The target is a bacterial transcriptional regulator of the MarR family.

Target sequence: MEIFNKLIDSSIAYLVGRTSRSIIKRLTKKFSQSGFDVSYEQWSILVHLYRKDGQTQQELSNIAVKDKAAITRLLNVLEKKNIVLRVPDRNDKRSKLVYLTNKAKEFKTELIAIVEELLEEAEQGISSEEINQCKTTLNKIFLNFEQLDQ

Starting binder: GPPRGDPERIRQLRSAQGVARRYAANGGRLSDDDLQRLVRVMELLFDSDDPDDQAVFKSAHDLIVAYRRGDRAAADAAYRRLKDALRRALR

Co-folded model of the target and the binder:
Amino acid sequence: MEIFNKLIDSSIAYLVGRTSRSIIKRLTKKFSQSGFDVSYEQWSILVHLYRKDGQTQQELSNIAVKDKAAITRLLNVLEKKNIVLRVPDRNDKRSKLVYLTNKAKEFKTELIAIVEELLEEAEQGISSEEINQCKTTLNKIFLNFEQLDQ
Amino acid sequence: GPPRGDPERIRQLRSAQGVARRYAANGGRLSDDDLQRLVRVMELLFDSDDPDDQAVFKSAHDLIVAYRRGDRAAADAAYRRLKDALRRALR
């Protein structure tokens, strides 16, 4: 029981999971209060398209750390909402390029402002040095799993 | 791909002709509905062996890509190819 309780209470896996759920809960509330019809999972894809429009579904799967089936389901919903446009790619019959619609581009600034507000709230009272070290450690942990999956 | 006389093929090609006319009339601007109309004709013609259908597919693709990239010269060139390809495909 002591080893099990220590694994639960102080492990990186538990702390990362709890923190992630808190972020998602807070962001979902902010999107809802602003009247946006965008989930956290949908936003996680849109942010990559706002950076670089015209990516393939496979590229989005890699960047978002989601399997191809999950990306396809999210893109189907976004397409029905007229947020993305999927264009057939002549070079690969099974691949499509994903573009933001004009509608999606109109919401960009406001959606980004909501996320910036969330991050300010999350980092309040925490030094830039501590935040940067936390980012570095989380990236190292992510890369350890990426190496194991090779 | 559908045969030339197929009513749905004719409707989608004429819908794409409307997009081409609006592109020229609106100073090279396309609405989200216009872009979706181009995608629909591309989906219909994806596997066609008809060279005119293939030209419609390629020019519509090039127009969307150039348009989203903001490359006006490439979009205008793709528009002209699309206009000509649509005329041939509807003969």

Every structure and binding effect here is computed, not measured, and could be mistaken.

## Candidate 1

We begin with L35Y+F46L+Q54M+R68E. The binder's L35 and Q54 graze target L85 and R90, respectively, and F46 rests on target P88 and K93. Binder R68 lies against target Y99 and hydrogen-bonds to N102.

Together, these substitutions seem highly unfavorable to predicted binding. No reliable pose emerges, and we cannot single out a cause.

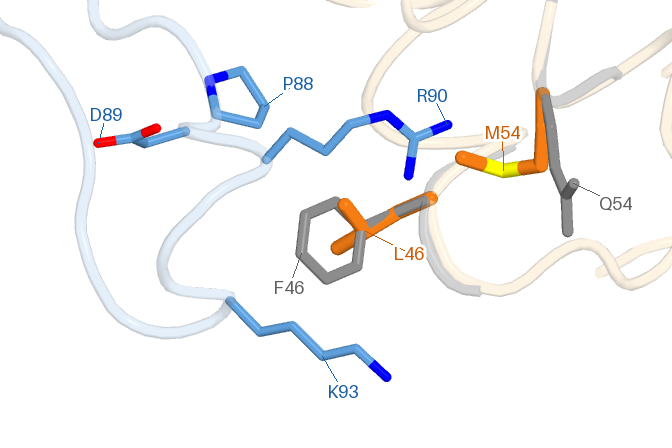
F46L and Q54M are overlaid on the earlier pose near target P88, D89, R90 and K93, with old side chains gray, new ones orange and target residues blue. Only one of the repeated predictions is pictured each time, with dashes for its possible hydrogen bonds; the description keeps to bonds found in a majority of the models.

## Candidate 2

Now take Q54E alone, in helix 3, where the glutamine just brushes target R90.

Predicted affinity is maintained, and the starting design remains the incumbent. The glutamate also only brushes R90, probably too loosely for the opposite charges to help.

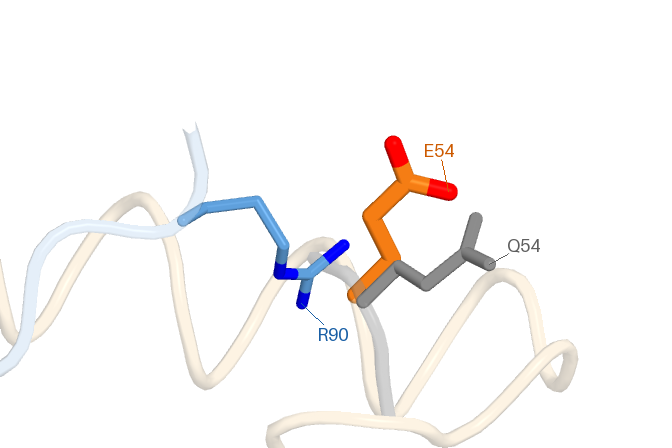
Q54E is shown beside target R90.

## Candidate 3

Next comes D32R, in helix 2. This aspartate sits against target T101 and N102, hydrogen-bonding to N102 and to the backbone of N102 and K103.

After D32R, the model shows a large loss in affinity and no dependable pose. A short carboxylate is well suited to accepting backbone hydrogen bonds, and a long, positive arginine presumably cannot stand in.

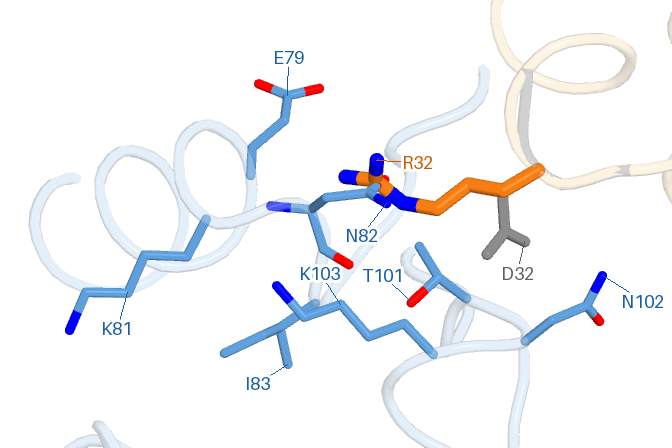
D32R is overlaid on the earlier pose near target T101, N102 and K103.

## Candidate 4

D32Q replaces the same aspartate, with its hydrogen bonds to target N102 and K103, by a neutral amide.

Binding is expected to decrease sharply, again without a credible pose. Glutamine can hydrogen-bond too, so the site likely needs aspartate's charge, its short reach, or both.

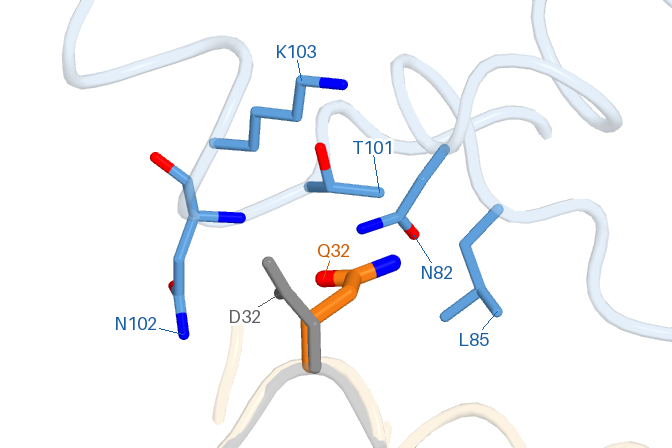
D32Q is overlaid on the earlier pose near target T101, N102 and K103.

## Candidate 5

With L30R we move to a binder loop, where the leucine's backbone hydrogen-bonds to target N102.

Affinity will probably decrease, the model says. The backbone bond survives, so the contacts don't explain the loss.

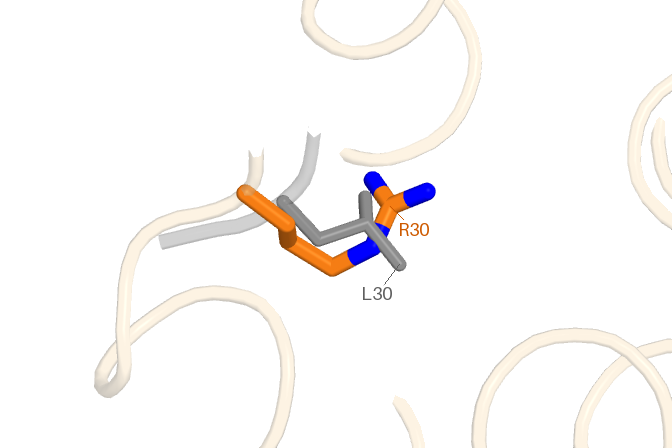
L30R is shown with no target residue close enough to draw.

## Candidate 6

Consider H61F, in helix 3. The histidine makes only glancing contact with target V87, P88 and L97.

Predicted engagement intensifies, and this becomes the incumbent. The phenylalanine packs against all of those, plus target D89 and R90. Binder K58 now also meets R90, and binder D62 forms a salt bridge with it. A larger, nonpolar ring plausibly covers this greasy patch better.

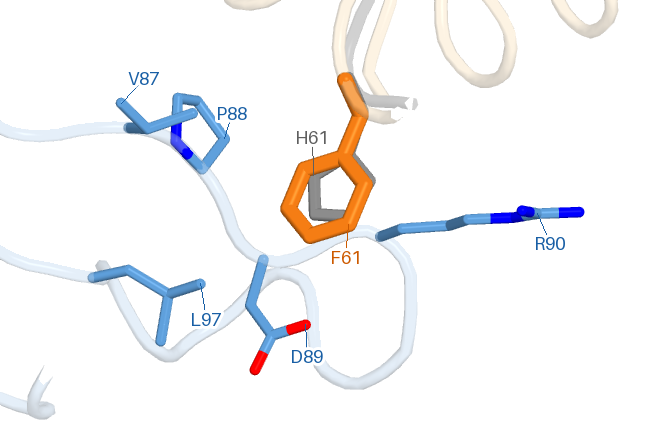
H61F is shown among target V87, P88, D89, R90 and L97.

## Candidate 7

Back in helix 2, we have V39Q. The valine nestles against target L85 and V87.

This substitution appears strongly unfavorable to computed binding, and the model cannot place the binder with confidence. A longer, polar side chain likely sits poorly against that hydrophobic strand.

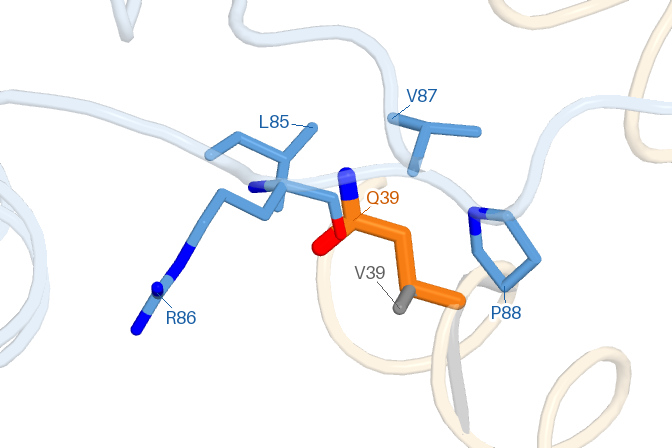
V39Q is overlaid on the earlier pose near target L85, R86, V87 and P88.

## Candidate 8

F61L+D62H+V65R+Y67L lies entirely in helix 3. Binder F61 covers target V87 through R90 and L97, and D62 pairs with R90. Binder V65 and Y67 skim target Y99 and N102, respectively.

Predicted affinity worsens. Binder L61 and R65 touch the target only lightly, while H62 and L67 find no lasting partner. Losing the ring's packing and the salt bridge could explain it, though neither is isolated.

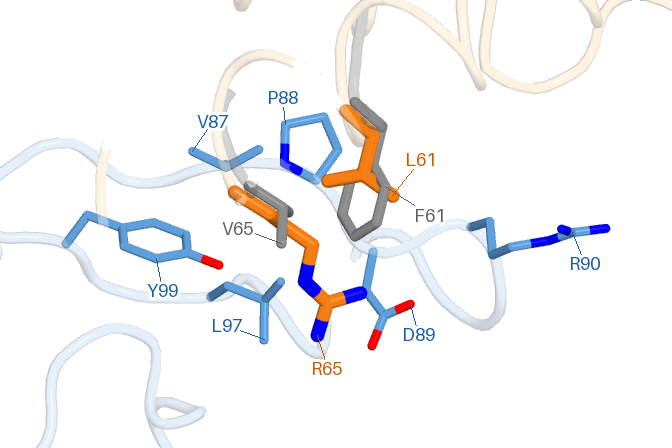
F61L and V65R are shown near target V87, P88, R90, L97 and Y99.

## Candidate 9

Here is L30F+Q36V+F46Y+F61L. In the incumbent, L30 bonds through its backbone to target N102, Q36 rests on target L85, F46 on target K93, and F61 on the patch around target V87.

The model shows a large loss in affinity. Binder F30 and Y46 keep their contacts, but V36 and L61 hardly reach the target, and the D62 salt bridge disappears. Thinner packing is a plausible cause, but we cannot divide the blame.

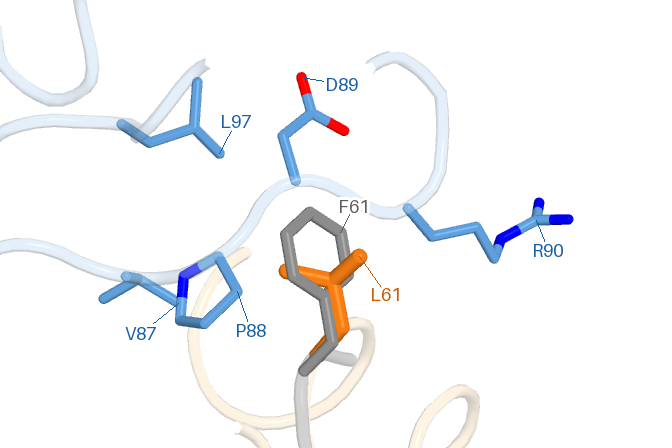
F61L is shown among target V87, P88, D89, R90 and L97.

## Candidate 10

Now R68Q. The binder's arginine lies on target Y99 and hydrogen-bonds with L100, N102 and K105, although K105 shares its positive charge.

Binding is expected to stay level, so the incumbent stands. Glutamine keeps the Y99 packing and hydrogen-bonds to K105. Relief from repulsion may offset the lost bonds to L100 and N102.

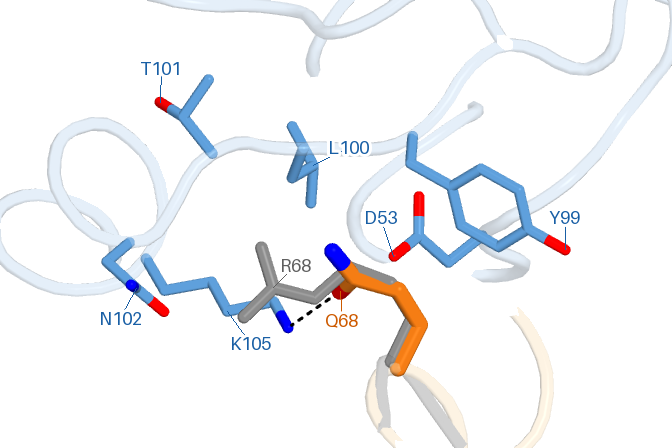
R68Q is shown near target Y99, L100, N102 and K105.

## Candidate 11

Take D32E+F61Y+D62M+V65A. Binder D32 holds target N102 and K103, F61 covers the patch around target V87, D62 pairs with target R90, and V65 skims target Y99.

Predicted affinity drops steeply, and no convincing pose remains. Glutamate keeps the charge at position 32 but adds length, which may spoil the hydrogen bonds, though the other substitutions could be responsible.

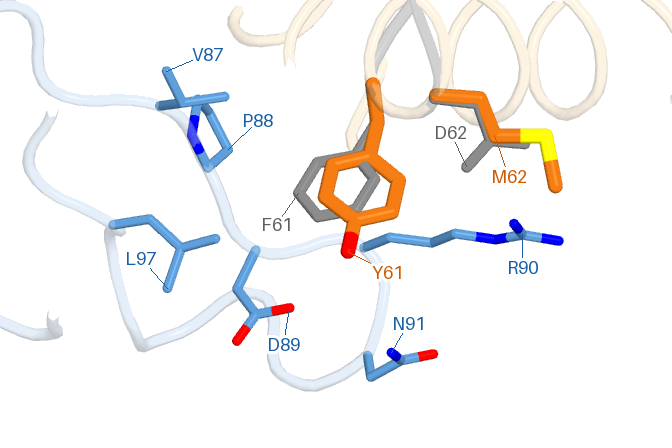
F61Y and D62M are overlaid on the earlier pose near target V87, P88, R90 and L97.

## Candidate 12

In D32N+Q36W+Y67S+R68T, binder D32 and R68 both start out bonded to target N102, which Y67 grazes. Binder Q36 rests on target L85.

Computed engagement wanes dramatically, leaving no trustworthy pose. Asparagine has aspartate's size without its charge. The result fits a need for aspartate itself, but the accompanying substitutions prevent a clean test.

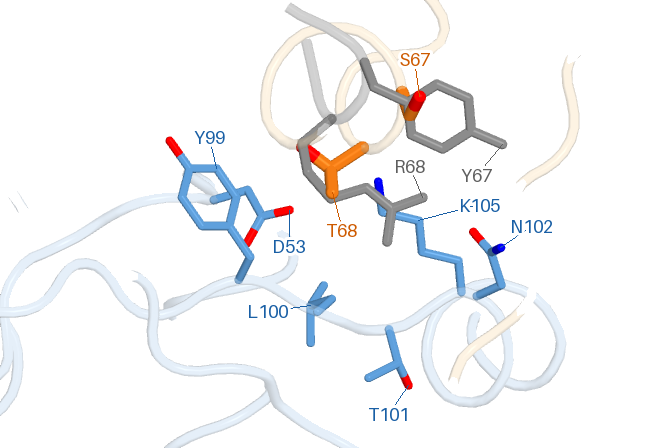
R68T and Y67S are shown near target Y99, L100, N102 and K105.

## Candidate 13

We turn to Q36L+F46V+F57Y+I64F. Binder Q36 lies against target L85, F46 against target K93, F57 against target P88 and R90, and I64 against target V87.

The combination seems favorable to predicted binding and becomes the incumbent. Binder L36 stays on L85, while F64 spans L85, V87 and Y99. Binder V46 packs against P88 and R90, bonding to R90 through its own backbone, and Y57 hydrogen-bonds to the backbone of both.

Broader nonpolar cover on the strands and new bonds to the loop probably both help, but no single substitution can claim the gain.

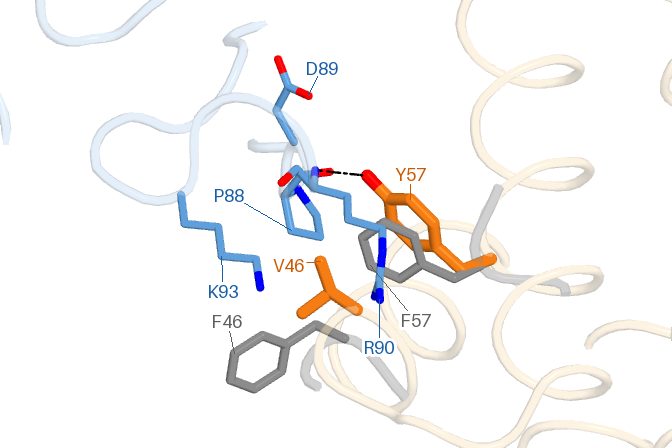
F57Y and F46V are shown near target P88, D89, R90 and K93.

## Candidate 14

K58A removes a helix 3 lysine that now has no consistent contact with the target.

Predicted affinity is maintained, and we keep the incumbent. The alanine just grazes target R90, and some neighboring contacts shift. The lysine was apparently contributing little.

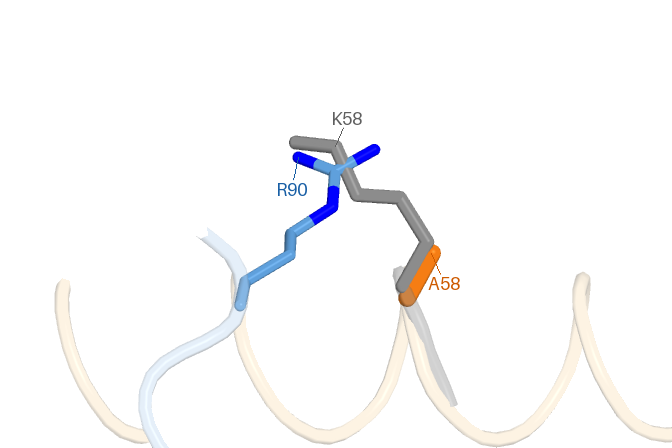
K58A is shown beside target R90.

## Candidate 15

Consider E43P+F61Y+Y67Q+R68Q. Binder E43 rests on target P88 and forms a salt bridge with K96, while F61 covers target V87 and L97. Binder Y67 brushes target N102, and R68 bonds to target L100 and N102.

The model shows a large loss in affinity. Binder P43 gives up the salt bridge and may distort helix 2. Binder Y61 moves to target D89 and R90, Q67 makes no lasting contact, and Q68 holds target Y99 and K105. Since R68Q was tolerated in an earlier incumbent, suspicion falls mainly on the others.

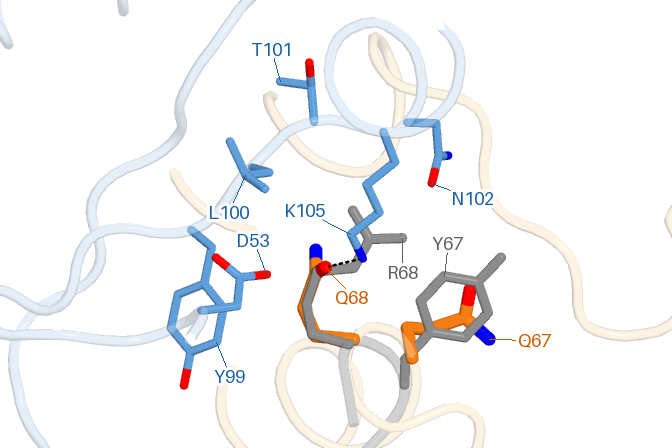
R68Q and Y67Q are shown near target Y99, L100, N102 and K105.

## What this target wants

The best design is candidate 13, carrying Q36L+F46V+F57Y+H61F+I64F. It is predicted to bind far better than the starting design, with a confidently modelled interface.

Final binder: GPPRGDPERIRQLRSAQGVARRYAANGGRLSDDDLLRLVRVMELLVDSDDPDDQAVYKSAFDLFVAYRRGDRAAADAAYRRLKDALRRALR

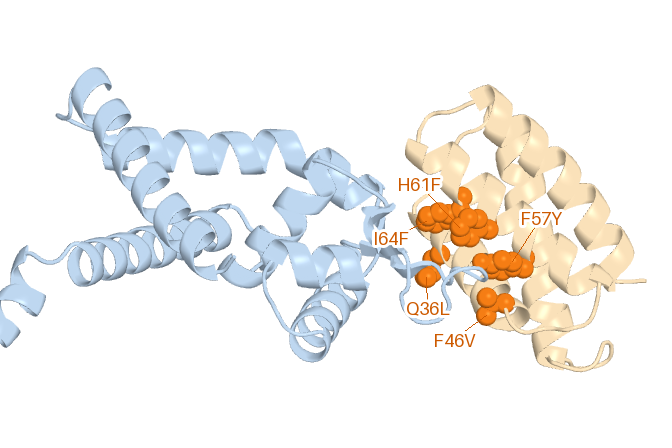
The final complex has the target in pale blue, the binder in pale orange and the substituted side chains as orange spheres.

The predictions favor aspartate at binder position 32, hydrogen-bonding to target N102 and K103. Over the target's strand residues L85, V87, L97 and Y99, they favor nonpolar side chains. Phenylalanine at binder position 61 has the clearest support, with L36 and F64 succeeding as part of a group.

Along the target's loop, the favored design uses V46 and Y57 to combine packing with hydrogen bonds, while binder E43 and D47 pair with target K96 and K93. Binder positions 54, 58 and 68 each tolerate the one substitution tested alone.

The predictions argue against replacing binder D32, and against glutamine at 39 or arginine at 30. Leucine or tyrosine at 61 and proline at 43 also look risky, though we see them only in combinations.